# Substitutions in a nanobody against an Asp23/Gls24 family protein

The target was an Asp23/Gls24 family envelope stress response protein from Mahella, possibly a single domain of it: MDIVNELGKIRIADEVIARIAGISASQCNGIVGMASKRATDGIVELLGMENVTKGIRVNNKEDQLTIDLYVVIKFGMSIEQTAQAVMDKVRHDMKELTGLEPTTVNVIVEGIEF

The starting binder was a 125-residue nanobody: QVQLQESGGGLVQAGGSLRLSCAASGHTSSIKLIGWFRQAPGKEREFVGAIIWNEDDTSYADSVKDRFTISRDNAKNTVYLEMNNLKPEDTAVYYCAANFGRGPVSLFGGGYDYWGQGTQVTVSS

Here is the predicted structure of the unmutated complex.
């Protein structure tokens, strides 16, 4: 993702965007952690923090920045409220740290942990 | 081995109520969680709610929160899904499923060890 100003160009790699999004999501109350995109065997796997970006899809087309986050939430938490908090945190931290404003932030809740 | 049997499905008018049962038999001491799922024609199976087998802790999909209640009868090894204020969009085959494993359980039905055969719920206007 390129940011162009009077001085030149700042290029932000998709991996950096994914890492910021994953760390931001993991800090939200009710998030146990990031998960792999839906596995073929149906088993939900929690990712360690060094692998957090494997639970994030970044798509950057035509000045549209889409971030998909695959998460596991705590048992008993409101799924919708927890997901909304993640969307808000990711948007906030992305803008603060990079100046980018994602067009779309999707939260895919893969599972619950009890 | 565990067997799960749903019952209590049927036809009900919008605004009505139904209670589904999920009776568990066999090695029920290994069950950690019972989940309820539903699948409407042409749609993916979706999570409805779950209860921890030996506790009263429950979790629900937001679309059914405050309308559906999951409870358990320890003496009968049975989990109930009480459905109130039913809407036509609640029409589906309802399944219960048992999870024996550790770690997260899928909201899409993957990784559950045993499934019931399903019971049809039809909500008419």

In the starting model, the binder's CDR1 and CDR2 gathered around the target's loop residues Phe75 and Phe114, while CDR3 lay along strands bearing Val44, Leu46, Val72 and Val109 to Ile112. Residues are numbered sequentially along each chain, without an antibody numbering scheme. All structures were modelled, and every statement about binding is a prediction drawn from those models rather than a measurement.

## Leu107 to Thr

Replacing Leu107 in CDR3 with Thr lowered computed binding. Both residues touched the target's Val109, Gly111 and Ile112 and formed a backbone hydrogen bond with Glu110. Thr added a hydrogen bond to the Val109 backbone, which apparently did not repay the loss of hydrophobic bulk.

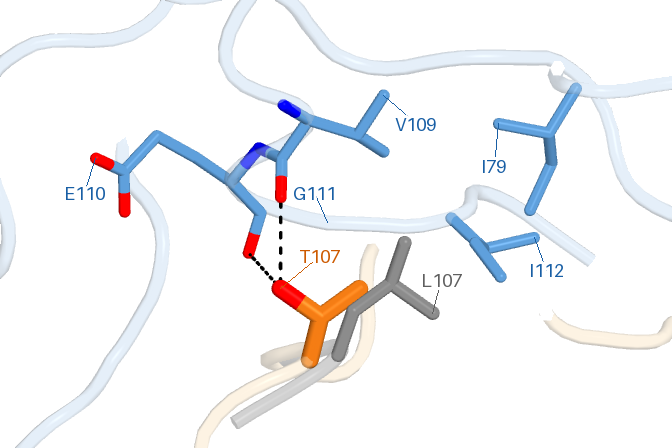
Leu107 to Thr near the target's Val109 to Ile112, with the old side chain gray, the new one orange and target residues blue. Throughout, dashed lines are the polar contacts of just the one model drawn; the discussion ignores those that don't recur across predictions.

## Leu33 to Ser

With Ser for Leu33 in CDR1, the variant was a poorer predicted binder. Leu had rested against the target's Phe75 and Phe114, and a small polar group probably could not cover those rings. The variant could not be placed reliably on the target.

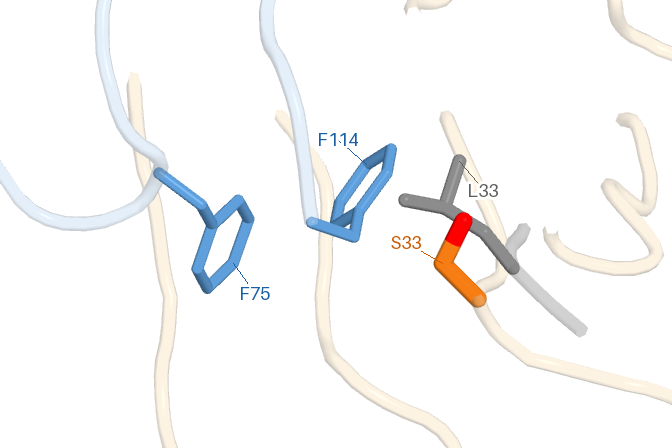
Leu33 to Ser beside the target's Phe75 and Phe114.

## Pro104 to Ile

Computed binding went up when Pro104 in CDR3 became Ile. Ile kept proline's contacts with the target's Val44, Leu46 and Val72 and also reached Gly111 and Glu113, while the binder's Gly103 gained a backbone hydrogen bond with target Phe114. Ile may have both filled this hydrophobic patch better and freed the backbone. The substitution was carried forward.

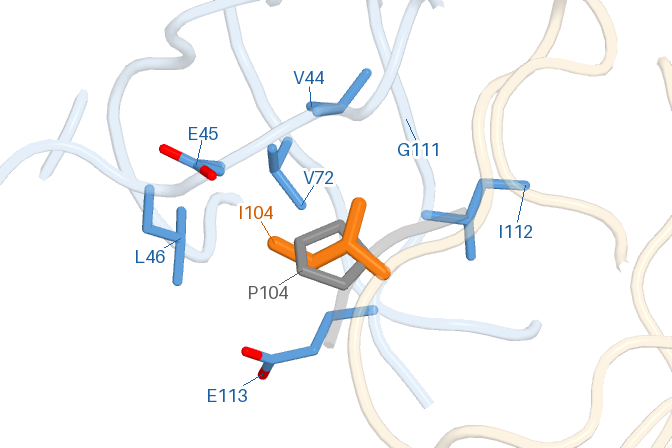
Pro104 to Ile among the target's Val44, Leu46, Val72, Gly111 and Glu113.

## Phe108 to Gln

Changing Phe108 in CDR3 to Gln gave a better predicted binder. In the best design so far, Phe only grazed the target's Lys37, Val109 and Glu110; Gln brushed Lys37 alone. No new contact explained the gain, though a polar group may suit this charged edge better. Gln108 was retained.

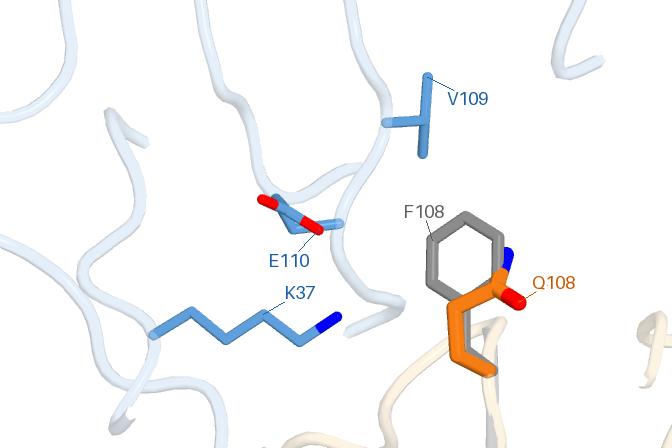
Phe108 to Gln near the target's Lys37, Val109 and Glu110.

## Ile104 to Ser

Substituting Ser for Ile104 sent computed binding sharply down. Ile had nestled against the target's Val44, Leu46 and Val72, whereas Ser made only glancing contacts and no longer reached Leu46. The patch appeared to need a substantial nonpolar side chain.

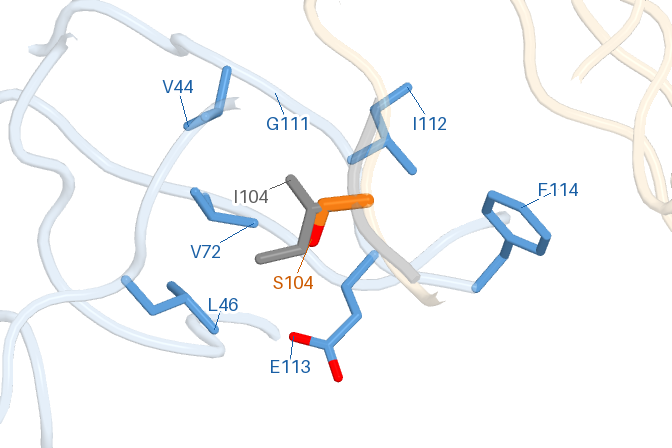
Ile104 to Ser by the target's Val44, Leu46 and Val72.

## Leu33 to Pro

Pro in place of Leu33 made a much poorer predicted binder, with no dependable model of the complex. Although nonpolar, Pro probably lacked leucine's reach toward the target's Phe75 and Phe114, and it may have distorted CDR1.

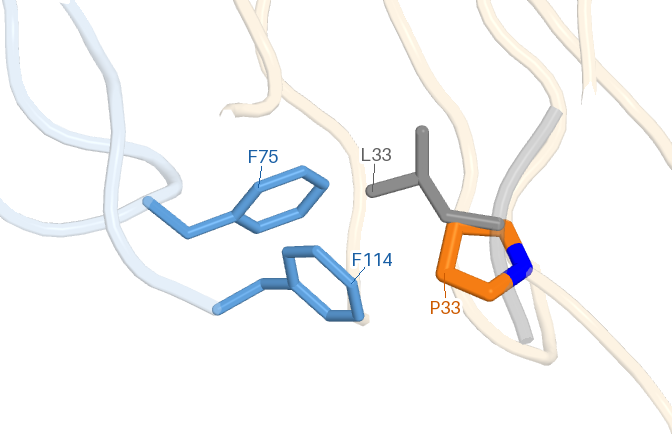
Leu33 to Pro, laid onto the earlier design's pose, with the target's Phe75 and Phe114.

## Lys32 to Arg

Exchanging Lys32 in CDR1 for Arg left computed binding essentially unchanged. Both long, positively charged side chains lay against the target's Phe114, so they seemed interchangeable. Lys32 stayed.

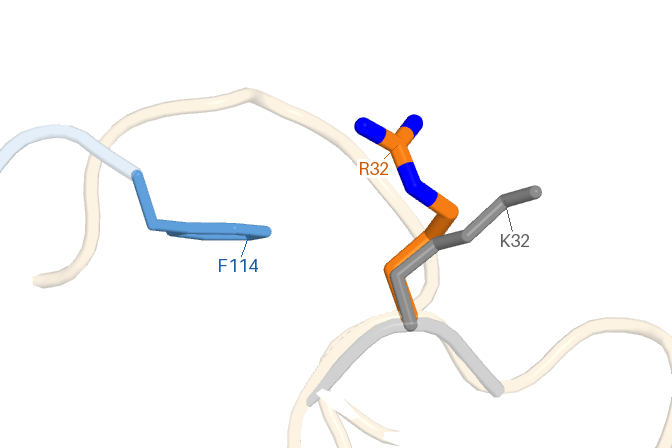
Lys32 to Arg against the target's Phe114.

## Ser106 to Arg

Computed binding fell steeply when Ser106 in CDR3 became Arg. Ser had skimmed the target's Gly42, Val44, Glu110 and Gly111; Arg pressed against Val44 and formed a salt bridge with Glu110. However, the binder's Leu107 lost its backbone hydrogen bond to Glu110, and its Lys32 lost contact with Phe114. The added bulk probably displaced the loop.

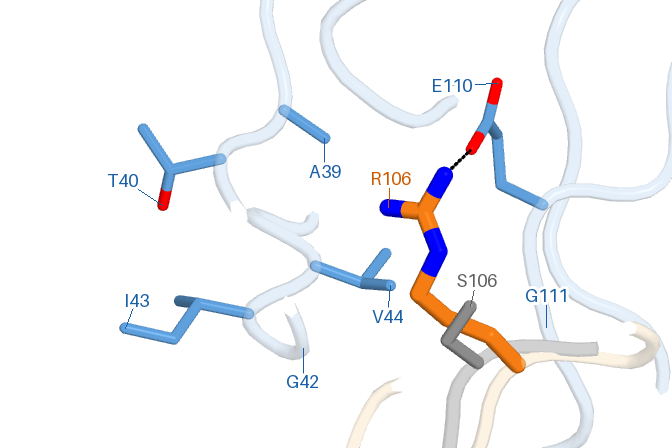
Ser106 to Arg near the target's Gly42, Val44, Glu110 and Gly111.

## Ser106 to Gly

Gly at the same position raised computed binding. Like Ser, it only lightly touched the target's Val44, Glu110 and Gly111, so the contacts offered little explanation. Removing the side chain may have let the loop settle more easily. This variant became the best design so far.

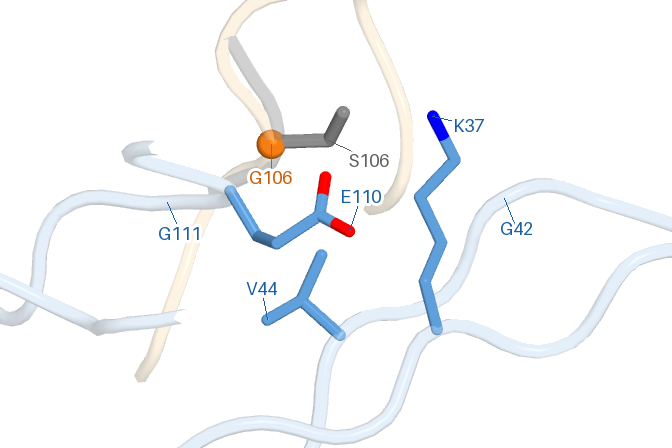
Ser106 to Gly near the target's Val44, Glu110 and Gly111.

## Ser59 to Gly

The variant with Gly for Ser59 in CDR2 was a far poorer predicted binder. Ser had contacted the target's Phe75 and hydrogen-bonded to the Gly76 backbone; Gly merely grazed Phe75. The binder's Leu33 also left Phe75, and its Val105 replaced Ile52 against Phe114, suggesting that the hydroxyl had helped to position the nanobody.

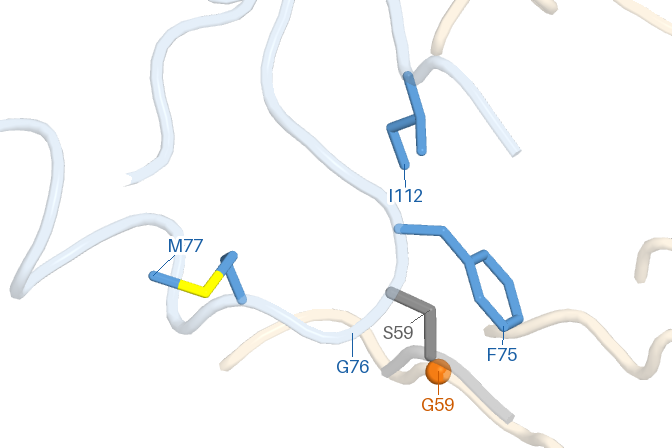
Ser59 to Gly beside the target's Phe75 and Gly76.

## Arg102 to Glu

Reversing the charge of Arg102 in CDR3 with Glu greatly reduced computed binding. Arg had lain against the target's Phe114, but Glu found no lasting partner, and the binder's Ile52 lost that ring too. An aromatic face generally suits a cation better than a carboxylate, which may explain the loss.

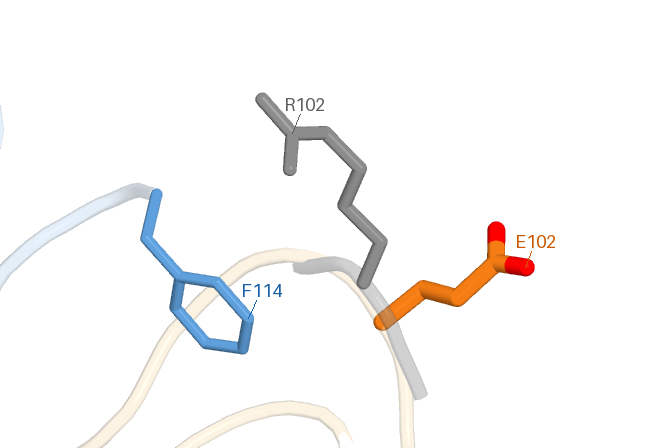
Arg102 to Glu near the target's Phe114.

## Val105 to Gly

Turning Val105 in CDR3 into Gly produced a much poorer predicted binder whose placement was uncertain. Val had formed a backbone hydrogen bond with the target's Ile112. Gly could in principle do the same, but probably lacked valine's preference for an extended, strand-like shape.

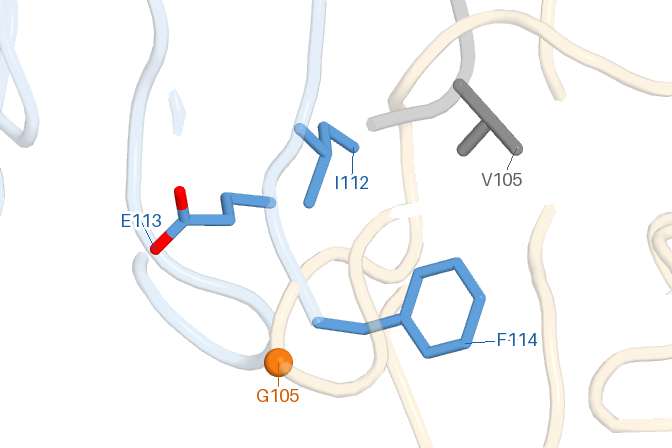
Val105 to Gly, laid onto the earlier design's pose, with the target's Ile112 to Phe114.

## Asn99 to Tyr

With Tyr replacing Asn99 in CDR3, computed binding dropped markedly. Both residues contacted the target's Phe114, so the contacts did not account for the result; the larger ring may have crowded its neighbours.

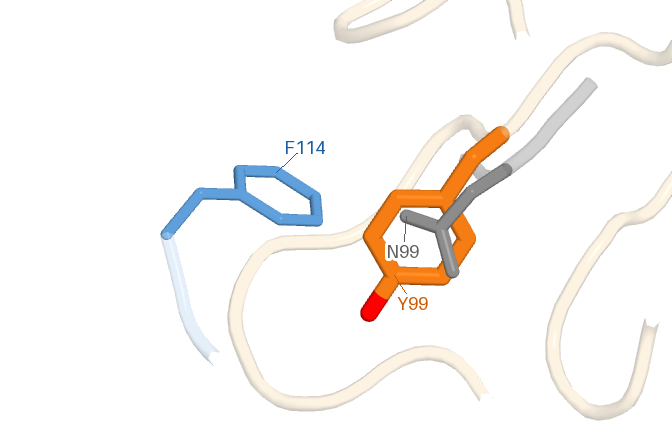
Asn99 to Tyr against the target's Phe114.

## Val105 to Pro

Pro at position 105 made the nanobody a far poorer predicted binder, and no convincing complex emerged. Proline has no backbone amide hydrogen and constrains the chain, so it probably disrupted the pairing that Val had made with the target's Ile112.

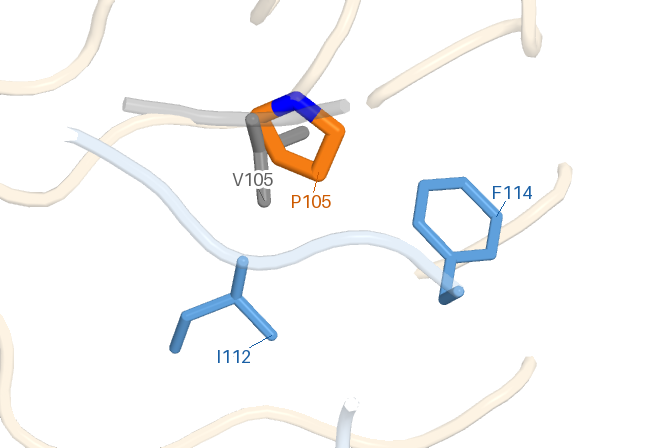
Val105 to Pro, laid onto the earlier design's pose, with the target's Ile112 and Phe114.

## Gly111 to Phe

Changing the binder's own Gly111, in CDR3, to Phe brought computed binding far down. Gly had brushed the target's Ile43, whereas Phe made no consistent contact. The binder's Ser59 lost its hydrogen bond to Gly76, and its Val105 took over from Ile52 at Phe114. The ring may have reshaped CDR3 and shifted the whole binder.

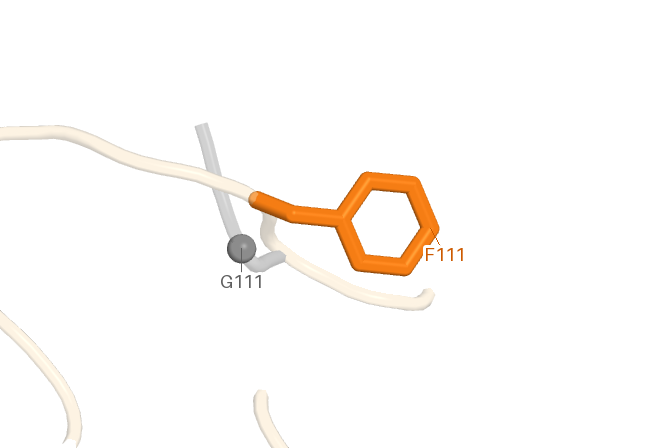
Binder Gly111 to Phe, with the old binder laid onto the new pose and no target residue close enough to draw.

## Gly106 to Leu

Leu in place of Gly106 yielded a much poorer predicted binder. It turned glycine's light touches into firmer contact with the target's Gly42 and Val44, but the binder's Ile52 came away from Phe114. As with Arg, bulk here seemed to cost contacts elsewhere.

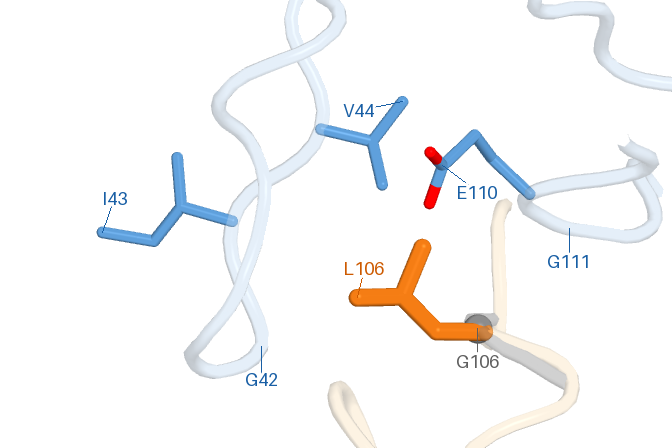
Gly106 to Leu against the target's Gly42 and Val44.

## Ile52 to Phe

Computed binding went down when Ile52 in CDR2 became Phe. Both side chains met the target's Phe75 and Phe114, and the binder's Val105 gained contact with Phe114. The contacts left the decline unexplained, although a rigid ring may have fitted less comfortably.

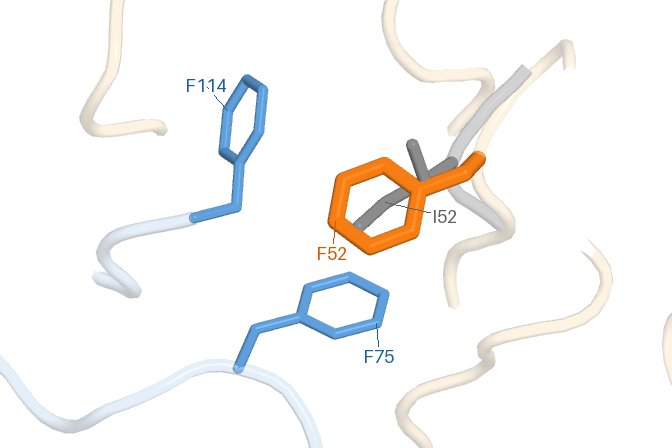
Ile52 to Phe with the target's Phe75 and Phe114.

## Leu33 to Lys

Substituting Lys for Leu33 gave a far poorer predicted binder that could not be positioned with confidence. Lys had the length to reach the target's Phe75 and Phe114 but, like Ser and Pro, lacked leucine's branched hydrophobic tip, and its charge may have been costly to bury.

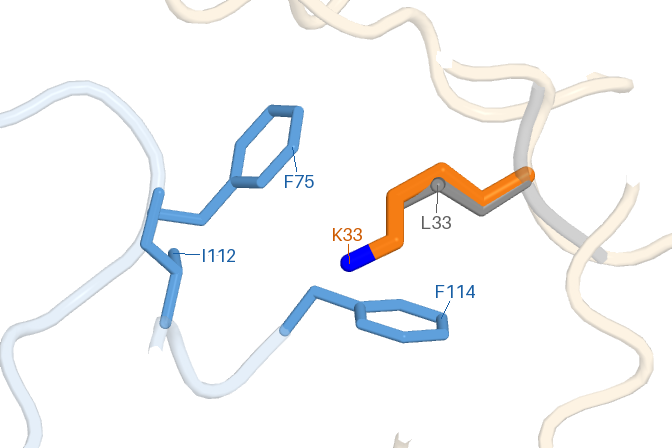
Leu33 to Lys, laid onto the earlier design's pose, with the target's Phe75, Ile112 and Phe114.

## The final design

The best design combined Pro104 to Ile, Phe108 to Gln and Ser106 to Gly. It was a far better predicted binder than the starting nanobody, with a confidently modelled interface.

Its sequence was: QVQLQESGGGLVQAGGSLRLSCAASGHTSSIKLIGWFRQAPGKEREFVGAIIWNEDDTSYADSVKDRFTISRDNAKNTVYLEMNNLKPEDTAVYYCAANFGRGIVGLQGGGYDYWGQGTQVTVSS

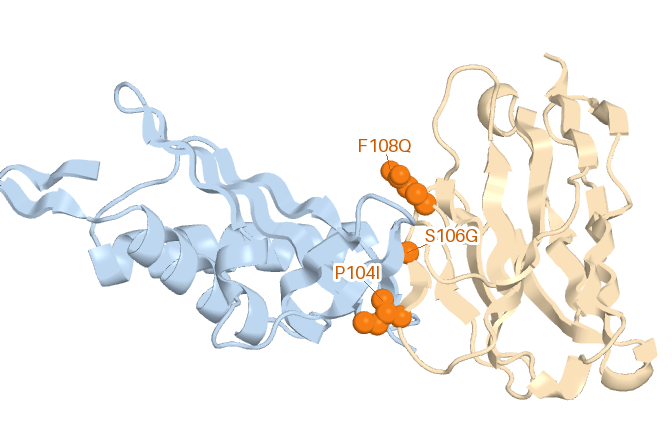
The final complex, with the target pale blue, the binder pale orange and the side chains that differ from the start as orange spheres.

## What the target wants from a binder

The predictions favored close coverage of the target's Phe75 and Phe114, with aliphatic Leu33 and Ile52 touching both rings. Around Phe114 they favored Arg102 over Glu and Asn99 over Tyr, and accepted Lys or Arg at binder position 32. Beside Phe75, they favored Ser59, whose hydroxyl reached the target's Gly76 backbone.

Along the target's strands, they favored backbone hydrogen bonds from the binder's Gly103, Val105 and Leu107 to Phe114, Ile112 and Glu110, respectively. Hydrophobic side chains supported this pairing: Ile104 on the target's Val44, Leu46 and Val72, and Leu107 on Val109 and Ile112. At the edge, polar Gln108 was preferred to Phe.

The models argued against bulk at binder positions 106 and 111, where Gly did best, against Gly or Pro at 105, and against polar residues at 33, 104 and 107. A new salt bridge or hydrogen bond did not raise computed binding when it came at the expense of hydrophobic bulk or backbone pairing.